Scientist: A strand glutamate, ringed by antibody hydroxyl groups, stands out on this target, the endoribonuclease YbeY from Sphingorhabdus lutea.

The target sequence is: MWHIEDDSEEQENFEQYVARAVIAAFEHSKYHRAFKSAKHIEISILFSNDENIHQLNKEYRQKDKPTNILSFPMVDEDELSMDGDNQSLSTPILMLGDLALAHETIQRECAEKDWPLRDYLAHLIIHGTLHLLGMDHIDDNEAEIMEGQEIKALASLGIANPYS

The starting Fv is: VH: EVQLAESGGGLVQPGGSLRLSCAASGFLFEFYIMHWVRQVTGNGLEWVSTISLSNSTYYSDSVKGRFTVSRENAKNALFLQINGLRAGDTAVYYCARGGHDRPLRTGLWGRGTLVTVSS VL: DIQMTQSPSSLSASLGDRVTITCRASQTIRKRLNWYQQKPGKAPKLLIYGASKLHIGVPSRFSGSGSGTDFTLTISSLQPEDFATYYCQQSRRFISMTFGQGTRLEIK

Structure prediction before any mutation:
Amino acid sequence: MWHIEDDSEEQENFEQYVARAVIAAFEHSKYHRAFKSAKHIEISILFSNDENIHQLNKEYRQKDKPTNILSFPMVDEDELSMDGDNQSLSTPILMLGDLALAHETIQRECAEKDWPLRDYLAHLIIHGTLHLLGMDHIDDNEAEIMEGQEIKALASLGIANPYS
Amino acid sequence: EVQLAESGGGLVQPGGSLRLSCAASGFLFEFYIMHWVRQVTGNGLEWVSTISLSNSTYYSDSVKGRFTVSRENAKNALFLQINGLRAGDTAVYYCARGGHDRPLRTGLWGRGTLVTVSS
Amino acid sequence: DIQMTQSPSSLSASLGDRVTITCRASQTIRKRLNWYQQKPGKAPKLLIYGASKLHIGVPSRFSGSGSGTDFTLTISSLQPEDFATYYCQQSRRFISMTFGQGTRLEIK
Repeated sequence: MWHIEDDSEEQENFEQYVARAVIAAFEHSKYHRAFKSAKHIEISILFSNDENIHQLNKEYRQKDKPTNILSFPMVDEDELSMDGDNQSLSTPILMLGDLALAHETIQRECAEKDWPLRDYLAHLIIHGTLHLLGMDHIDDNEAEIMEGQEIKALASLGIANPYS
Repeated sequence: EVQLAESGGGLVQPGGSLRLSCAASGFLFEFYIMHWVRQVTGNGLEWVSTISLSNSTYYSDSVKGRFTVSRENAKNALFLQINGLRAGDTAVYYCARGGHDRPLRTGLWGRGTLVTVSS
Repeated sequence: DIQMTQSPSSLSASLGDRVTITCRASQTIRKRLNWYQQKPGKAPKLLIYGASKLHIGVPSRFSGSGSGTDFTLTISSLQPEDFATYYCQQSRRFISMTFGQGTRLEIK
């Protein structure tokens, strides 16, 4: 089990913190109305290791190396879009998809950045959740939009802008 | 070798129970959504149940409240507890591996295990 | 739920024939449709996913087309091993996925 240490040492458990990061990402996305309308939102977050993530990255992304996080979206834009006439979702249950995180890579990157693990983890989860919602950062314009939403979601958790 | 193998089927009286098992090998089981699909002899395929990576469970209306899907990732095993069995539950039960990609394809199936509910 | 209706329910054909099987969804599923082949006593085998993409190892004589509500599976030149039952399956809604009732392809 991954452990988060923080100067505040608040009573929030790990699962609650992860959920807050997912919620923050969704609420600050262009699909925030879908968030409020869904009866059930499913996301699976697997806290794993470099070996497993390396295998998945090779198999699904054709990259023979570990990475910090992989996102596997399961929802399409029309499932996230409100019906303009009825202001309702086409389905009350949203299966966003899966995130898989590599413990060792995240620890190394966190140490390199000199960040609290708590803050870096929230950033990765927000980033991954925006990918599950269909966002990308292939070009500079997409990157600026996505980073802007990440900044807002992180601010709602009391975390400073990671891009400054 | 990538494969799935079901077991636990058999003959049971109406109202009875069985526990079906599916042994997985050759892949990272914990990273896959798993399904149960059944087939009544001479009829088509019917989705029964799904379990996600986070152990969220989903059931068709025909089995809600009677069937329970579970998984033990450490054992690479999927289970289906089937209670309150009726004649209409007589079928071959398959386990199937869900994909991580859109469109959620099911490319790996077990051979199935037969459940017969005698009246 | 999204109902899937296949046509025809059964079909007789000769070796070398071009065979077409159709599937209609009760509401749009975009291209979220899979085709399966099933032989007696065997599990279903995935042929086509995403309406038109061939699953690994499936012969190129199989093809799929369609979008929205109307979909087609085509076998360009029927081989002896192709006599089976074929199912379409909507894959847009993972939780309530549904199959067509099947099309039995028999030797003439």

Colleague: The structures and binding outcomes are all computational predictions, with no experimental test. Numbering runs sequentially along each chain. H: and L: mark the antibody's heavy and light chains, and unprefixed residues belong to the target.

Scientist: In CDR-H2, H:S52 hydrogen-bonds to that glutamate, E42, and H:L53 rests on S44, L46 and D98. What does H:S52R + H:L53I do?

Colleague: The calculation disfavors it, so the start remains the working design. Arginine forms salt bridges with E42 and D98, while isoleucine loses L46. Burying charge or loosening the packing may outweigh the new bridges.

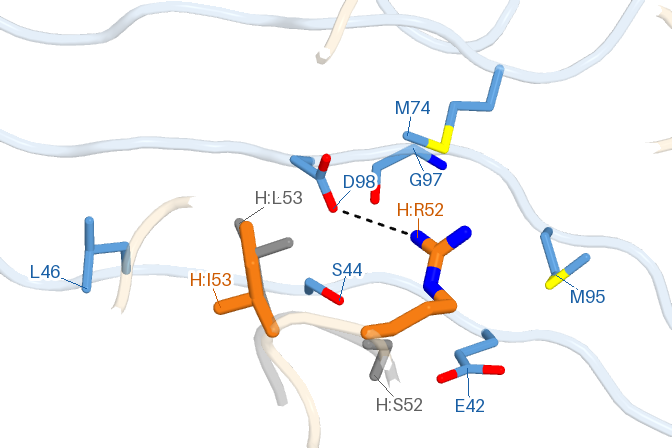
H:S52R + H:L53I near E42, S44, L46 and D98, with old side chains gray, new ones orange and target residues blue. Only one of the repeated predictions is pictured each time, with dashes for its possible hydrogen bonds; a bond that most other predictions lack is treated as absent in the text.

Scientist: And H:L28N + H:L53F? H:L28, in CDR-H1, lies against helix residues N52, Q55 and L56.

Colleague: That is strongly disfavored, and the complex cannot be modeled reliably. Asparagine may be too polar for the helix, or phenylalanine too bulky for the strands.

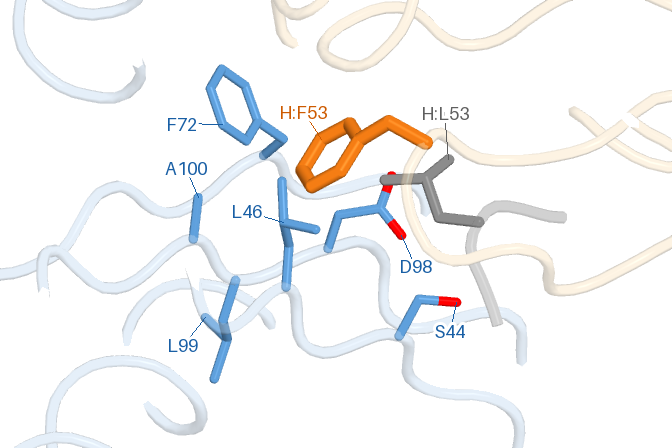
H:L53F near S44, L46, F72 and D98.

Scientist: H:Y58 bonds to E42 and touches M95, while L:R92 in CDR-L3 grazes D78, E79 and S90. How about H:Y58N + L:R92Q?

Colleague: The calculation goes heavily against it, with no dependable pose. Asparagine probably lacks tyrosine's reach, though the lost charge could also matter.

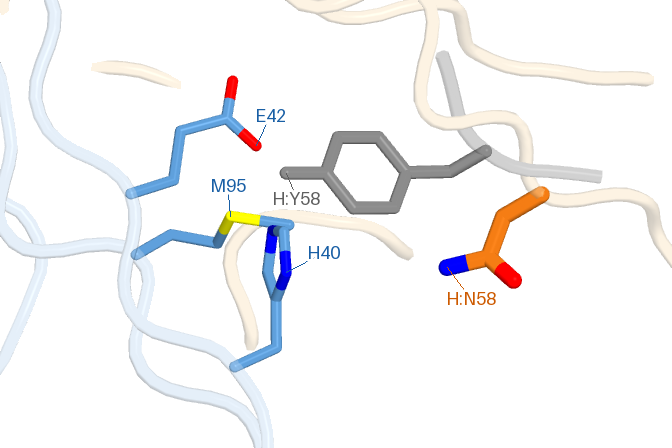
H:Y58N near H40, E42 and M95.

Scientist: Take H:R102Q + L:I95L. The CDR-H3 arginine lies along P73, M74 and V75, bonding to V75's backbone; the isoleucine touches I93.

Colleague: It is neither favored nor disfavored, and the working design stands. Glutamine makes no lasting contact, but leucine keeps I93 and H:P103 settles on M74, perhaps compensating.

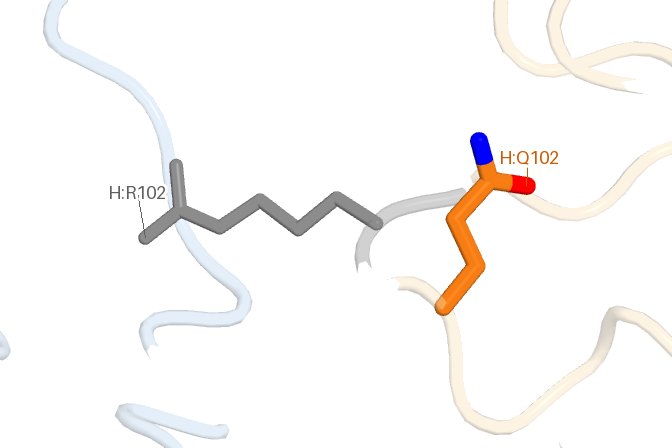
H:R102Q, with the old binder overlaid on the new pose and no target residue close enough to draw.

Scientist: What about H:H100L + L:R93D? The histidine sits against Y60 and F72 and bonds to D98; the arginine brushes S90 and T91.

Colleague: The pair is sharply disfavored and yields no trustworthy pose. Aspartate may be repelled by this acidic target, but the swaps cannot be separated here.

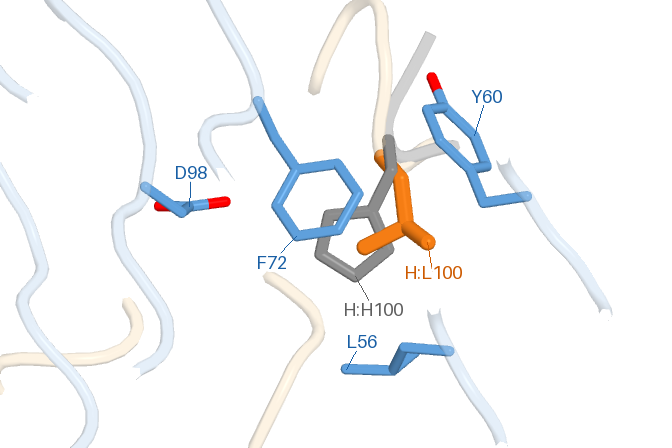
H:H100L near L56, Y60, F72 and D98.

Scientist: Suppose the serine on E42 and that same arginine change through H:S52T + L:R93N.

Colleague: This is favored and becomes the working design. Threonine bonds to S44, while asparagine only grazes P92 and I93. H:E30 gains a bond to N52 and H:F31 reaches I53, though H:Y32 packs less on Y60. The heavy chain may simply seat better.

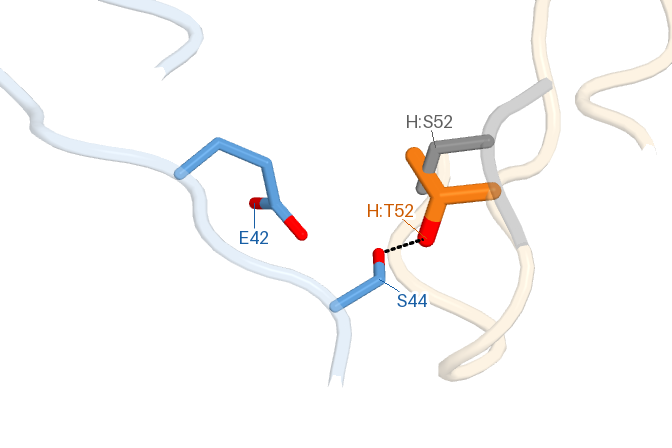
H:S52T near E42 and S44.

Scientist: In CDR-L1, L:R30 forms a salt bridge with D78, and L:R32 with D76 and E79. What of L:R30S + L:R32K?

Colleague: The calculation favors it, and both swaps carry forward. Lysine keeps its position's bridges, while serine hardly reaches D78. H:F31 trades N52 and I53 for F72, and H:D101 meets Y60. One positive charge here apparently suffices.

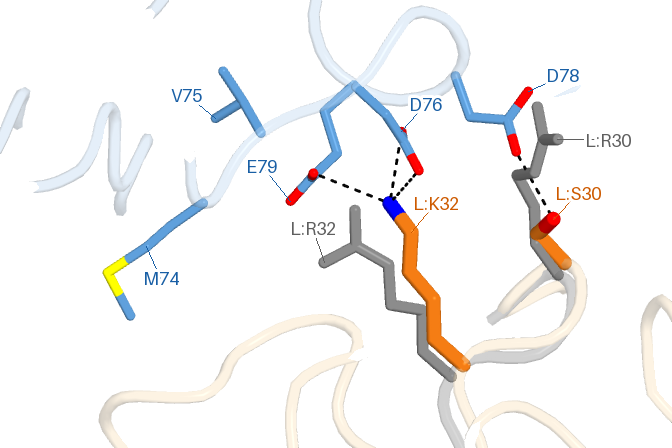
L:R30S + L:R32K near D76, D78 and E79.

Scientist: How does H:L28F + H:L53P fare? Those leucines touch the N52 helix and the S44 and D98 strands, respectively.

Colleague: It is disfavored by a wide margin. The pose shifts, phenylalanine finds no stable partner, proline just skims H40, and bonds to N52 and S44 disappear. The ring may not fit where leucine does.

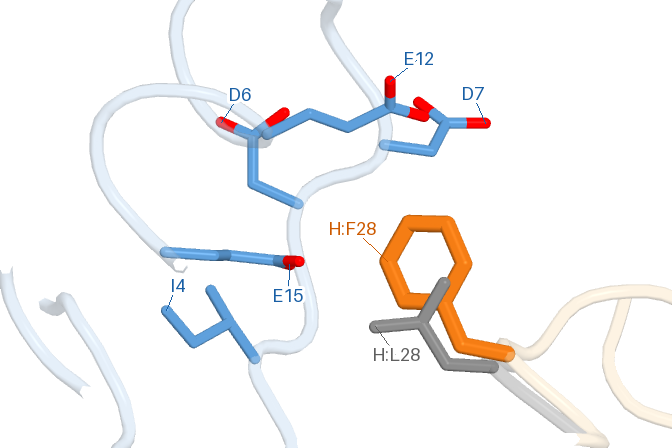
H:L28F, with the old binder overlaid on the new pose, near I4, D6, D7, E12 and E15.

Scientist: Consider H:H100L + H:T106F. The histidine contacts Y60, F72 and D98; the threonine, also in CDR-H3, has no regular target partner.

Colleague: This pair is favored, giving a new working design. Leucine drops the D98 bond but keeps both aromatics, which plausibly suit a hydrocarbon side chain. Phenylalanine stays off the target, and H:R102 gains a backbone bond with P73. That casts suspicion on L:R93D in the earlier pairing, although the background has changed too.

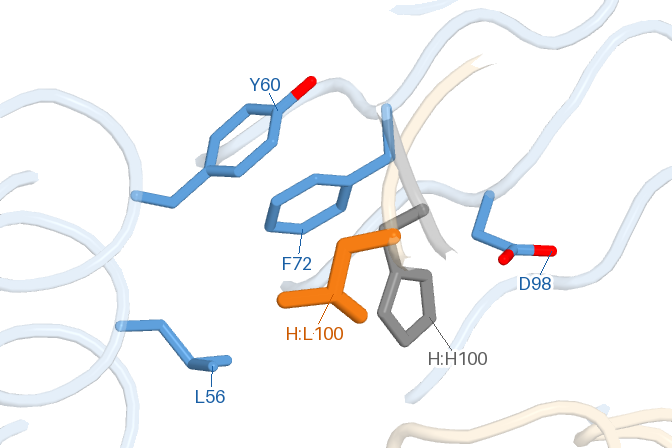
H:H100L near L56, Y60, F72 and D98.

Scientist: Now H:T52 leans on E42, and L:R92 pairs with E79 and bonds to I93's backbone. What happens with H:T52G + L:R92M?

Colleague: The calculation disfavors that design. Glycine loses contact, methionine moves to L89, and H:Y58 stops packing on H40 and E42. Threonine may support its neighbors, though the lost salt bridge could contribute.

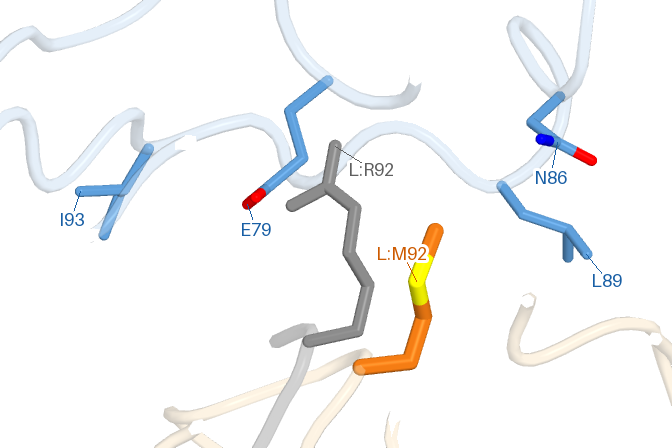
L:R92M near E79, N86, L89 and I93.

Scientist: And H:R102G + L:N93G? The arginine now runs from P73 to a salt bridge with D76, and the asparagine touches I93.

Colleague: It is heavily disfavored. Neither glycine holds the target, and H:L104 leaves M95. Since glutamine was tolerated at H:102 earlier, added loop flexibility may matter as well as lost contacts.

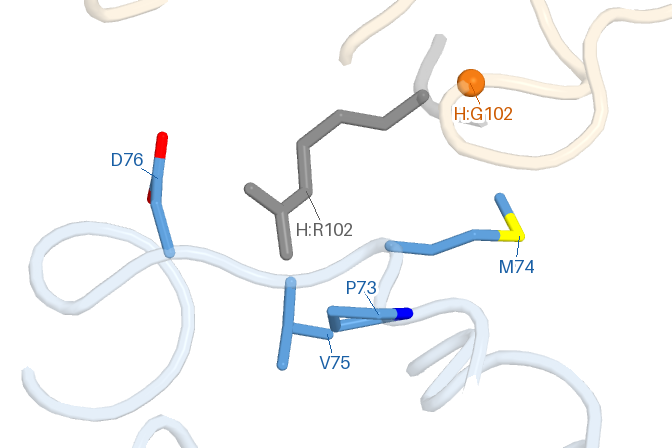
H:R102G near P73, M74, V75 and D76.

Scientist: L:F94 spans H40, E42, I93, L94 and M95, and L:R92 holds E79. What about L:R92D + L:F94V?

Colleague: The calculation comes out against it. Valine retains only M95, and aspartate merely brushes T91. A smaller side chain and an acid near E79 are both plausible costs.

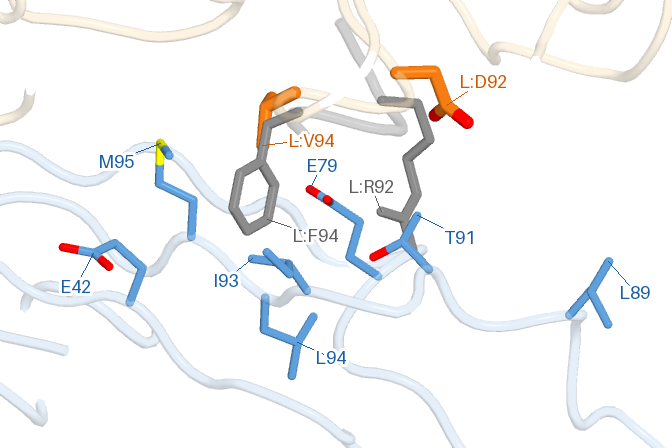
L:R92D + L:F94V near E42, E79, I93 and M95.

Scientist: Then H:S54D + H:Y58W? The serine touches M1 and bonds to S44; the tyrosine bonds to H40 and E42.

Colleague: That design is strongly disfavored. Aspartate lands beside the like-charged E42, and tryptophan keeps only packing on H40. Repulsion and lost hydrogen bonds probably combine.

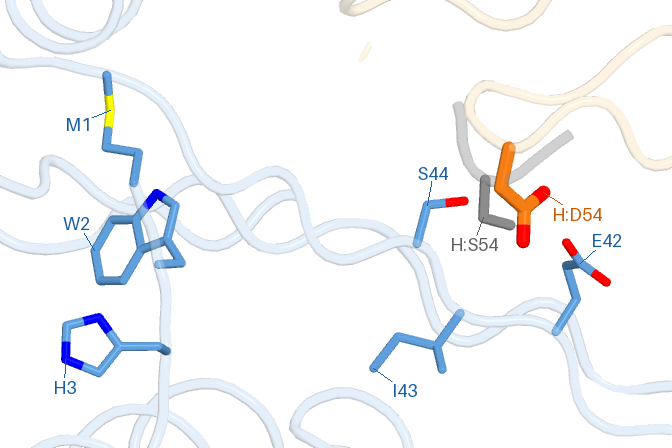
H:S54D near M1, E42 and S44.

Scientist: H:P103 skims M74, while L:K32 bonds to M74's backbone and pairs with E79. How does H:P103V + L:K32Y do?

Colleague: It is disfavored. Valine has no persistent contact, and tyrosine bonds to D76 but cannot form a salt bridge. H:R102 switches from D76 to E79, suggesting that the acidic patch is left short of positive charge.

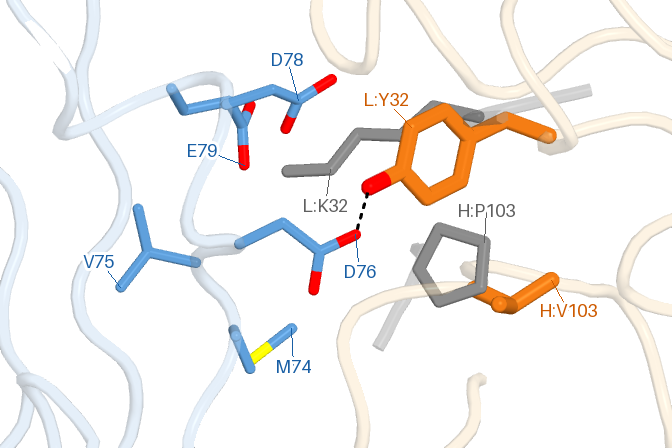
H:P103V + L:K32Y near M74, D76, D78 and E79.

Scientist: What of H:L53P + L:S30I, where leucine rests on D98 and serine now bonds to D78?

Colleague: The calculation has no real preference, so nothing carries forward. Proline packs on S44 and L46, and isoleucine on D78, perhaps offsetting lost hydrogen bonds. Proline's acceptability here points toward H:L28F in the earlier pairing, without proving it.

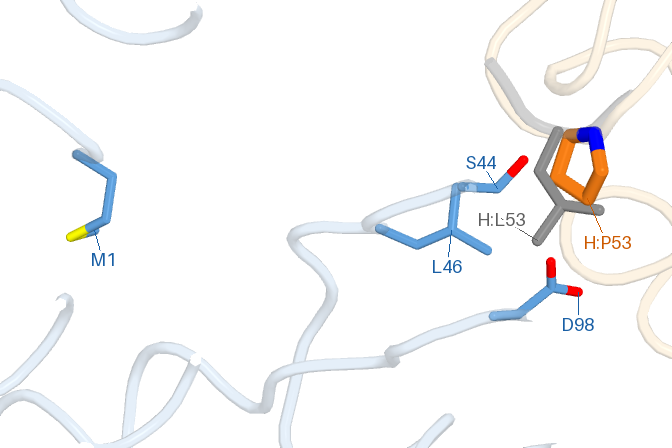
H:L53P near M1, S44, L46 and D98.

Scientist: Take L:R92F + L:I95V, replacing the arginine on E79 and the isoleucine on I93.

Colleague: It comes out about level, and the working design stays. Phenylalanine covers E79, S90 and T91, and valine keeps I93. Packing can apparently substitute for this salt bridge.

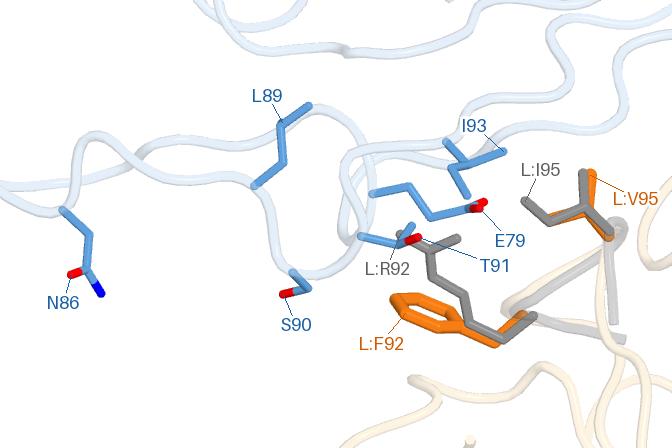
L:R92F + L:I95V near E79, S90, T91 and I93.

Scientist: And H:T52G + H:D101F? The threonine touches E42, and the aspartate Y60.

Colleague: The calculation disfavors it. Phenylalanine keeps Y60, but glycine loses contact and H:S54 again stops packing on S44. Both designs with this glycine decline, making it the likelier cause.

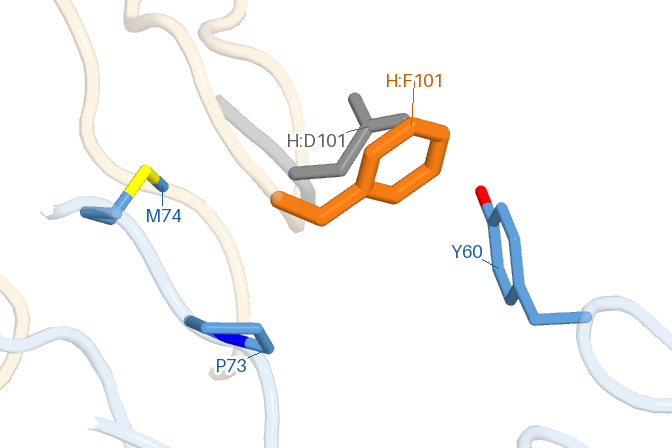
H:D101F near Y60, P73 and M74.

Scientist: Which design is best overall?

Colleague: The one combining H:S52T + H:H100L + H:T106F + L:R30S + L:R32K + L:R93N. It is strongly favored over the start, with a confidently predicted interface.

Its sequence is: VH: EVQLAESGGGLVQPGGSLRLSCAASGFLFEFYIMHWVRQVTGNGLEWVSTITLSNSTYYSDSVKGRFTVSRENAKNALFLQINGLRAGDTAVYYCARGGLDRPLRFGLWGRGTLVTVSS VL: DIQMTQSPSSLSASLGDRVTITCRASQTISKKLNWYQQKPGKAPKLLIYGASKLHIGVPSRFSGSGSGTDFTLTISSLQPEDFATYYCQQSRNFISMTFGQGTRLEIK

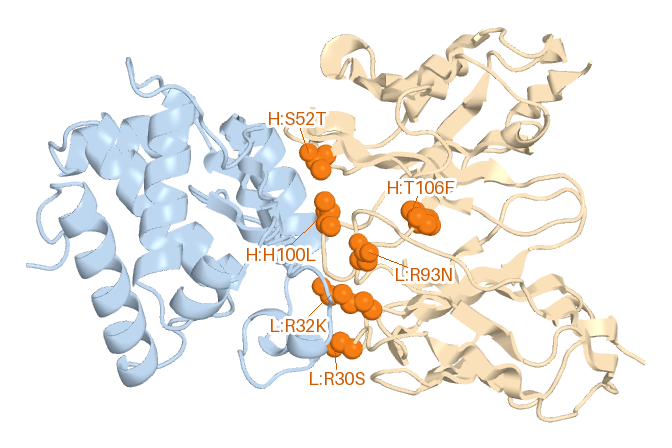
The final complex, with the target pale blue, the binder pale orange and side chains that differ from the start as orange spheres.

Scientist: So what does this target want from a binder?

Colleague: The predictions favor hydrophobic side chains on the helices and nearby aromatics: H:L28 and H:F31 by L56, and H:L100 on Y60 and F72. Around E42 and S44 they favor neutral hydroxyls, from H:T52, H:S54, H:S56 and H:Y58, with L:F94 covering the neighboring strand. The stretch from P73 to E79 suits H:R102 and a positive charge at L:32, while L:30, L:92 and L:95 allow some variety.

They argue against added acids near E42 or in CDR-L3, glycine at contact positions, and replacing H:L28 or H:Y58. Every swap comes paired with another, so these individual preferences remain inferences.